Designing a minibinder for a thiamine-binding domain protein

How can one small protein complement a surface that mixes charged, polar and hydrophobic side chains across strands, loops and a helix? That is the problem posed by this site on the thiamine-binding protein domain-containing protein from saccharomyceta. Every verdict on binding here comes from a computed assessment of a predicted structure, and nothing is measured.

Target sequence: MEYSTLPTPPICVADFSLSPLATPTASISNEIAAVQQLMKASGLSYSMHSAGTTVEGPWESVTCLIGQAHTLLHRNGVMRIQTDVRIGTRTDKEEHFAGKVSKVESILARKEDTTRAEGDQRKKQAVDL

Starting binder, 86 residues: MSIKVYFEKVVKIKKDDNVKEDLIDVVYEIAKDNDLKILGDIYISQNPFNGFYTVSADLVDDDGDEYFLKGISDGNDKFYFVLIEF

The predicted pose of the binder on its target:
């Protein structure tokens, strides 16, 4: 087998937490906005949430996008960045976006009263991107 | 869109020698409250530069559908937990 011709997976899902470690200002609101714009422009399926960012797509597109987030923030004056990344792939199931039904939404609808009553302030305070 | 964030939850966890055990307990509690089982291990890491903890686990429902649970520290006593379906 020639390893140099081995293709990367055509689909993966990554969840990453990008931590700016040295910034020119104390606020990271500009950095959050910049990463949001990068993610939107990528055309990939993604979600920015309070624990980081989840993104789906071809392996090379996803890993490139994470690298681009680093470059973008470094160009904006962030001197050091640490990112934790988890990447998953699978070949044992076919993904059908059009036919998929959310099971968590069904569970949450049945438990709505208890979850809402426990509703500690779901915070928009993201410590990572 | 294939990615769904089902909830975001803030949990207070005391910063002491028991923080890792407390994080594990929160993962089990969230799994139980959502009728999910933990698939494999619970992973805890600490960012060596800022000291923030990250915890994660794969969860599965009775139908075999998989979910990702992630929690991150704000550097103090708060952890932000997110449950995600792929």
């Amino acid at each position: 087998m020639e390893y140099s011709t081995l293709p990367t997976p055509p689909i993966c899902v990554a969840d990453f937490s990008l931590s700016p470690l040295a910034t020119p200002t104390a606020s990271i609101s500009n950095e959050i906005a910049a990463v949001q714009q990068l993610m939107k422009a990528s055309g990939l399926s993604y979600s920015m949430h309070s624990a980081g960012t989840t993104v789906e797509g071809p392996w090379e597109s996803v890993t490139c996008l994470i690298g681009q987030a680093h470059t973008l923030l470094h160009r904006n004056g962030v001197m050091r960045i640490q990112t934790d990344v988890r990447i998953g792939t699978r070949t044992d199931k076919e993904e059908h976006f059009a036919g998929k039904v959310s099971k968590v939404e069904s569970i949450l609808a049945r438990k709505e009263d208890t979850t809402r009553a426990e509703g500690d302030q779901r915070k928009k305070q993201a410590v990572d991107l | 869109m294939s990615i769904k964030v089902y909830f975001e939850k803030v949990v207070k966890i005391k910063k002491d020698d028991n923080v890792k055990e407390d994080l594990i307990d929160v993962v089990y509690e969230i799994a139980k409250d959502n009728d999910l089982k933990i698939l494999g291990d619970i992973y805890i890491s600490q960012n060596p530069f800022n000291g923030f903890y990250t915890v994660s686990a794969d969860l599965v429902d009775d139908d075999g559908d998989e979910y990702f649970l992630k929690g991150i520290s704000d550097g103090n006593d708060k952890f932000y937990f997110v449950l995600i379906e792929f």

Each round modifies the current lead, initially the starting binder, and substitutions carry forward only when the variant ranks better.

1. What happens when the binder takes D33M and K70G? The modelled interface deteriorates sharply, and no reliable pose emerges. Binder D33 only grazes target K111, whereas K70 forms a salt bridge with target D15 and hydrogen bonds to target S17 and the A51 backbone. Glycine can supply none of these, making it the likelier cause, though neither substitution is tested alone.

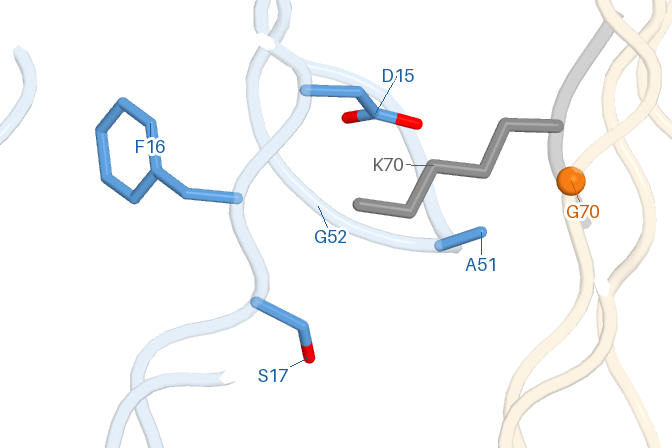
K70G beside target D15, S17 and A51, with the old side chain gray, the new residue orange and the target blue. Only one of the repeated predictions is pictured each time, with dashes for its possible hydrogen bonds; some don't hold up in repeat predictions, and the text doesn't count them.

2. How does F68Q fare? It ranks worse, and the binder's placement becomes uncertain. The strand residue F68 lies against target D15 and R86, which suggests that even charged neighbours can favor a broad ring over a flexible amide.

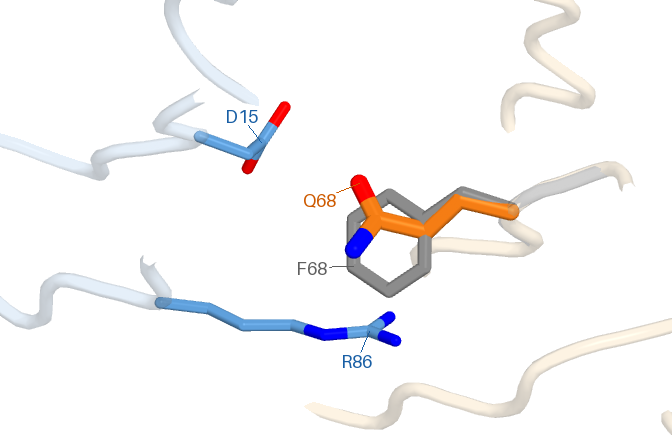
F68Q, laid onto the earlier pose, with target D15 and R86.

3. What do S2G and I3P do in the N-terminal loop? The modelled interface improves, and both are kept. Glycine gives up a hydrogen bond to target E56 and contact with target F97, while proline retains the packing against target Y46, T54 and V55 and adds target S45. Proline may usefully stiffen the loop, but the two effects cannot be separated.

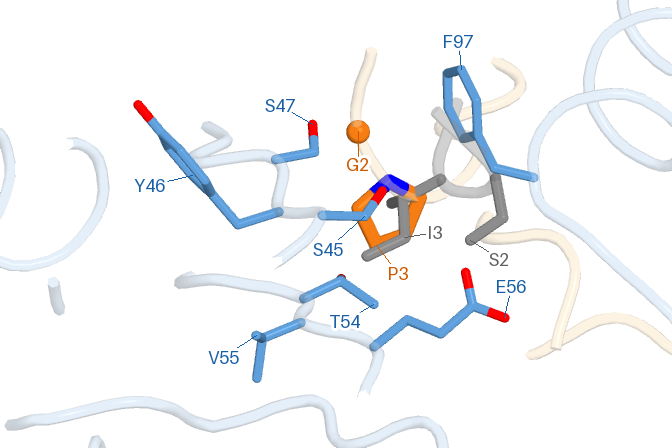
S2G and I3P with target S45, Y46, T54, V55 and E56.

4. Does F49Y change the ranking? Not appreciably. Either ring in this binder loop rests against target L21, R80 and Q82, so the added hydroxyl appears to contribute little.

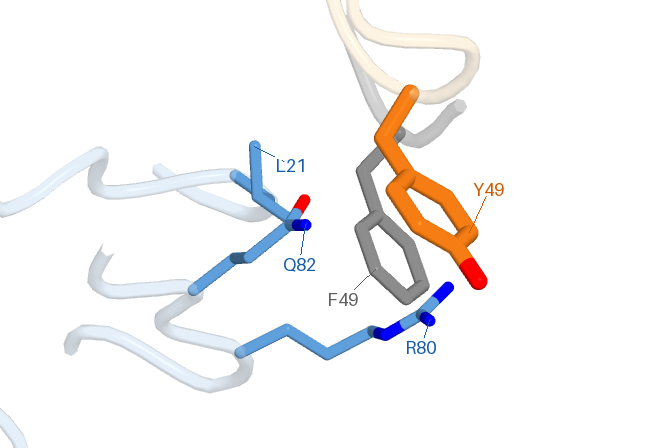
F49Y with target L21, R80 and Q82.

5. What follows from Y67I, D74E and V82L? The variant ranks worse. I67 reaches target V104, E74 only brushes the target, and L82 keeps valine's partners, target H49 and A51. However, the binder shifts, separating F49 from target R80 and Q82, and N50 from target L21. These distant losses may outweigh the new packing.

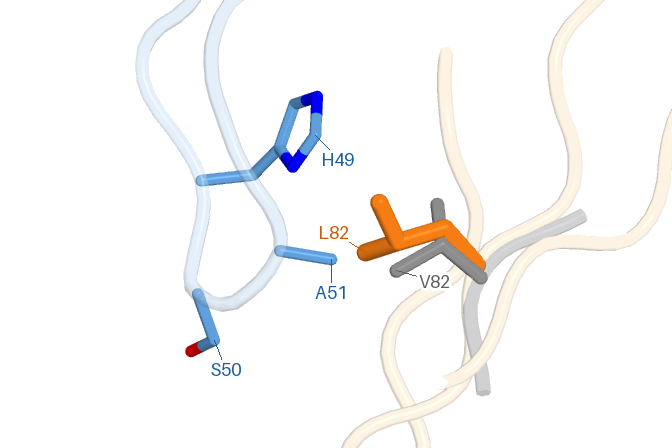
V82L with target H49, S50 and A51.

6. What does N34F do on the binder's helix? It is expected to enhance affinity and joins the current lead. Asparagine has no lasting partner, whereas phenylalanine settles against V104, I107 and L108 on the target's helix. Covering this hydrophobic patch probably explains the gain.

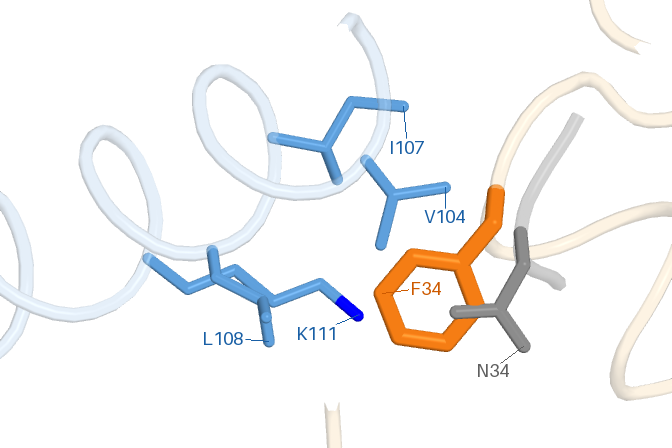
N34F with target V104, I107, L108 and K111.

7. How do E8Q, Y67E and V82I act together? They are predicted to be severely damaging. Q8 keeps one hydrogen bond to target S50 but loses the one to its backbone, along with packing against target H49. E67 places a charge against the nonpolar target V104, while I82 still meets target H49. Lost bonding and poorly accommodated charge are both plausible causes.

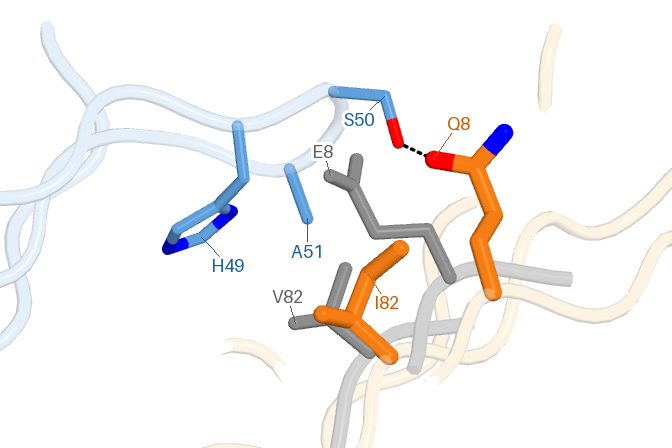
E8Q and V82I with target H49, S50 and A51.

8. What comes of S45Y on the binder's second strand? The ranking holds steady. Serine makes no persistent contact and tyrosine merely skims target Q82 and D84, apparently too lightly to matter.

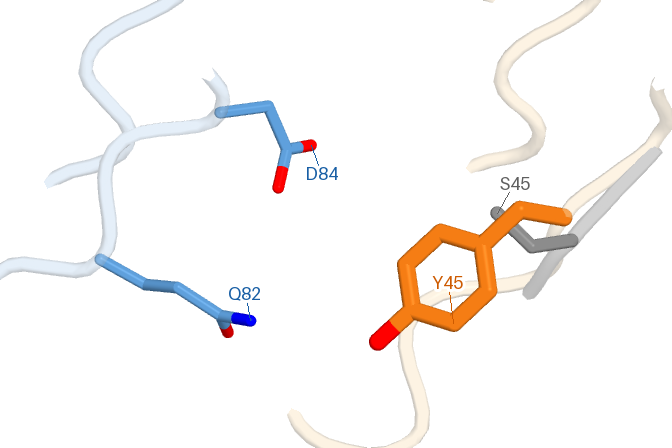
Binder S45Y with target Q82 and D84.

9. And if S45Y is paired with G75E? The pair is predicted to be tolerated, without benefit. Neither the strand position nor the loop position steadily engages the target, before or after.

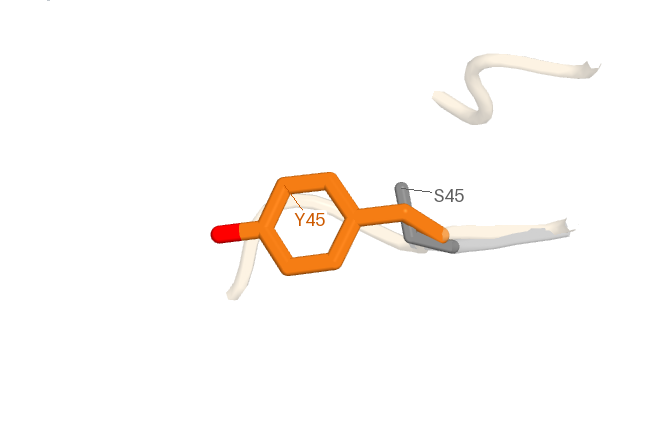
Binder S45Y, with no target residue close enough to draw.

10. Does M1S matter at the tip of the chain? The variant ranks about level with the current lead. A backbone hydrogen bond to target S45 fades to a glancing touch, suggesting that this terminal bond counts for little.

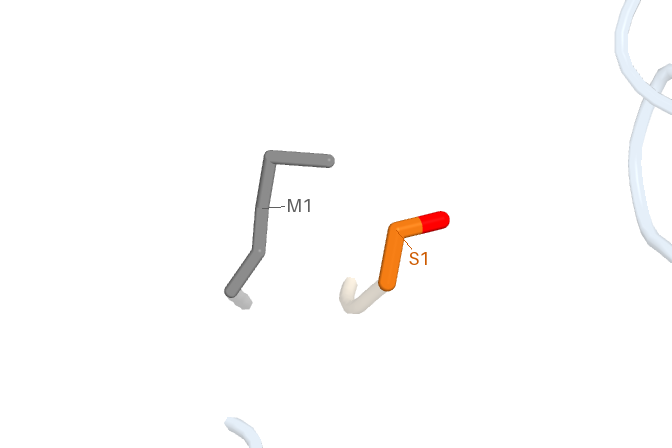
M1S, with the old binder laid onto the new pose and no target residue within drawing range.

11. What is the effect of D58Q on the third strand? It is expected to reduce affinity. Aspartate's salt bridge with target R86 becomes a hydrogen bond from a neutral amide, and binder N47 and N50 lose their contacts with target Q82 and L21, respectively. The arginine seems to prefer an oppositely charged partner.

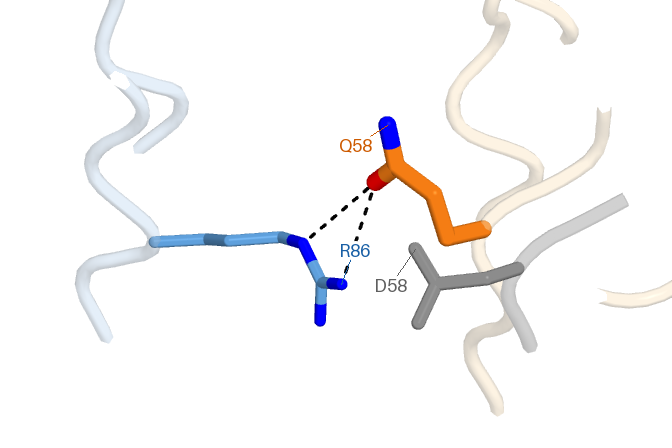
D58Q with target R86.

12. Where do K4H and D65I leave the design? Its rank is essentially unchanged. Salt bridges to target E105 and K100 disappear, but H4 meets target V13 and hydrogen bonds to target E56, while I65 leans on target F97 and S102. These contacts, with new salt bridges elsewhere, may offset the losses.

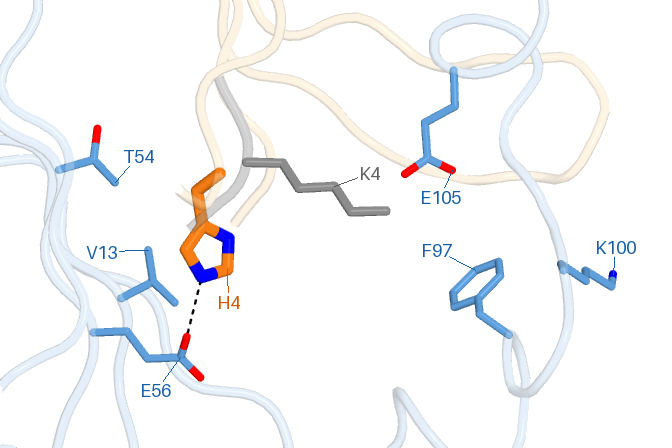
K4H with target V13, E56 and E105 among its neighbours.

13. What about M1Y with E8D? Together they are predicted to be neutral. Y1 preserves the backbone bond to target S45, which needs no particular side chain. D8, though shorter than glutamate, keeps the negative charge and the bonds to target S50 and its backbone, which may be why it suffices.

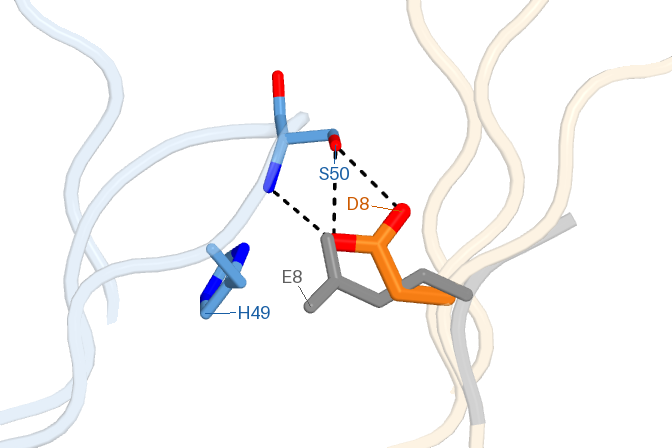
E8D with target H49 and S50.

14. How does the interface respond to Y6V on the first strand? It deteriorates markedly in the model. Tyrosine spans target V104 and E105, while valine reaches only the former. Binder E8 also loses its hold on target H49 and the S50 backbone, so the large ring may help position the whole strand.

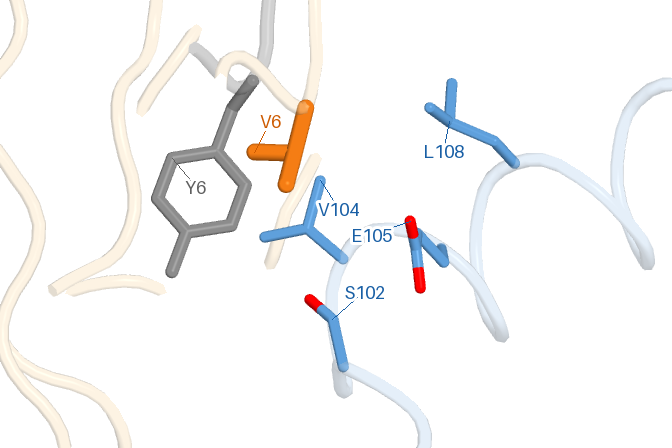
Y6V with target S102, V104, E105 and L108.

15. What results from F49L and F68L? The pair ranks worse. L49 still touches target L21, and L68 still touches target D15 and R86, so the partners alone do not explain it. A preference for a flat ring at binder position 68 would fit both this result and round 2, although F49L may contribute.

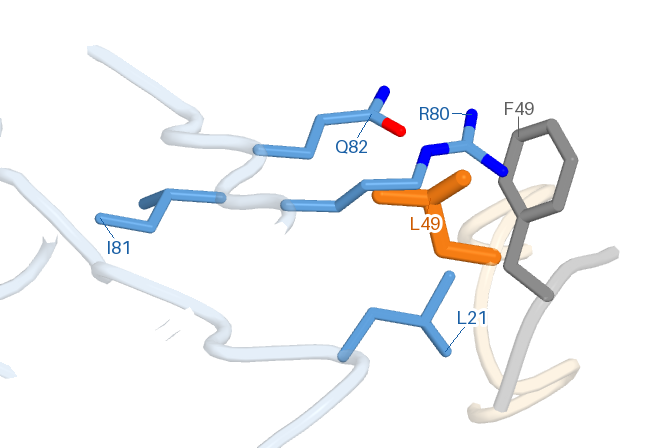
F49L with target L21, R80, I81 and Q82.

16. How do binder T54I, D74R and Y80H fare? They are predicted to be advantageous, and all three enter the current lead. I54 presses against target D84, which threonine scarcely reaches. R74 donates a hydrogen bond to the target S50 backbone, where aspartate has no steady contact, and H80 retains tyrosine's packing against that serine. Either new contact could help, but no substitution is isolated.

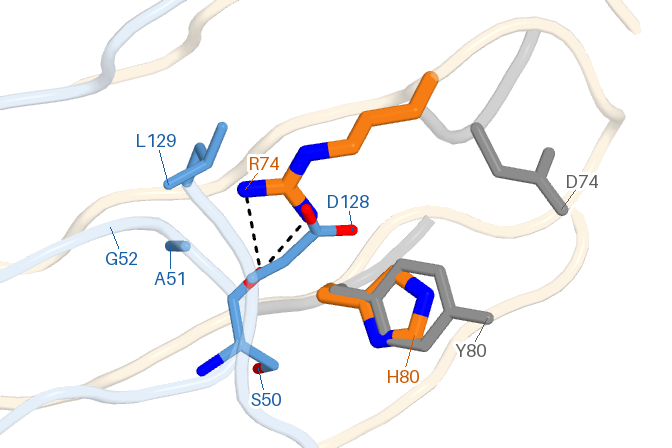
Y80H and D74R with target S50, A51, G52, D128 and L129.

17. What does M1S do in this background? Again the ranking hardly moves. This time serine keeps the backbone bond to target S45, consistent with methionine's side chain being dispensable.

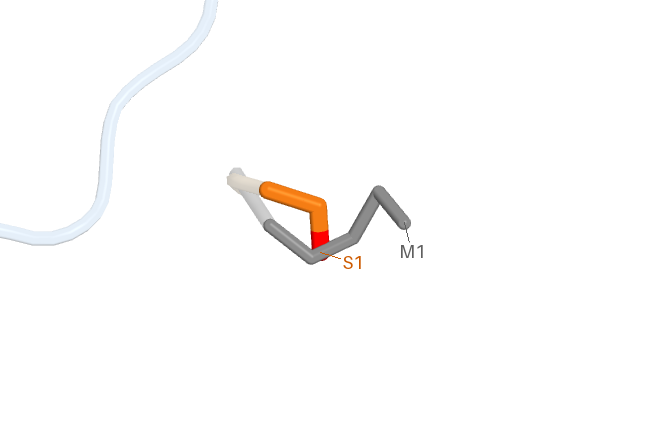
M1S, with no target residue near enough to show.

18. What happens with F7S, K9E and N50T? The variant ranks far worse. Position 7 only grazes the target and position 9 has no steady partner, before or after, while T50 loses asparagine's contact with target L21. The binder also shifts, breaking its backbone bonds to target S45 and S47. The damage may therefore be partly indirect, and its source is unresolved.

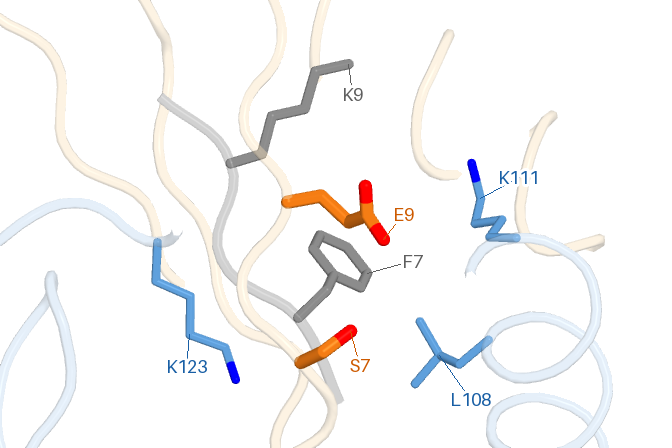
K9E and F7S with target L108, K111 and K123.

19. How do binder S45Y, Y67F and F86L combine? The modelled interface deteriorates. Y45 gains contact with target D84 and F67 stays against target V104. The terminal F86 covers target V13, A14, D15, R86 and I87, whereas leucine makes only faint contact. Losing that ring is the likeliest cause, though binder D63 also loses its salt bridge to target K103.

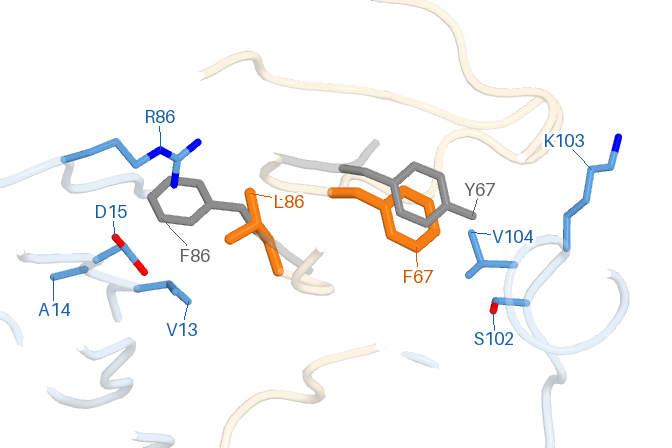
F86L and Y67F with target V13, A14, D15, R86 and V104 among their neighbours.

The best design is the lead from round 16, carrying S2G, I3P, N34F, T54I, D74R and Y80H. It ranks far better than the start, and its interface is predicted with confidence.

Final sequence: MGPKVYFEKVVKIKKDDNVKEDLIDVVYEIAKDFDLKILGDIYISQNPFNGFYIVSADLVDDDGDEYFLKGISRGNDKFHFVLIEF

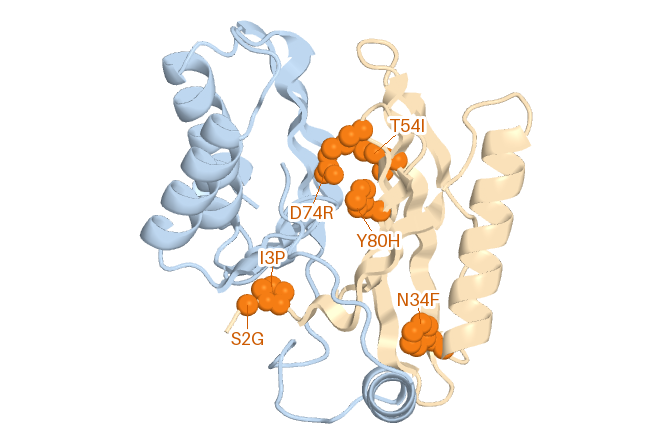
The final complex, with the target pale blue, the binder pale orange and side chains that differ from the start as orange spheres.

Against this target, the predictions favor broad rings combined with well-placed charges. On the target's helix, they favor binder F34 over the hydrophobic V104, I107 and L108, and binder Y6 against target V104 and E105. On the target's strands, they favor an aromatic binder residue at position 68 and an acid at 58, both meeting target R86. Combined substitutions suggest, less firmly, keeping binder K70 for target D15 and S17, and binder F86 for the patch around target V13.

Near the target's H49 to A51 loop, the favored arrangement has an acid at binder position 8 and a hydrogen bond donor at 74, the latter introduced together with I54 and H80. The predictions also favor the binder's G2 and P3 pair, and accept either phenylalanine or tyrosine at 49, with N50 beside it against target L21. Binder positions 1 and 45 appear permissive. The changes to avoid are shrinking the interface rings to aliphatic or small polar side chains, neutralizing D58 and, probably, removing K70.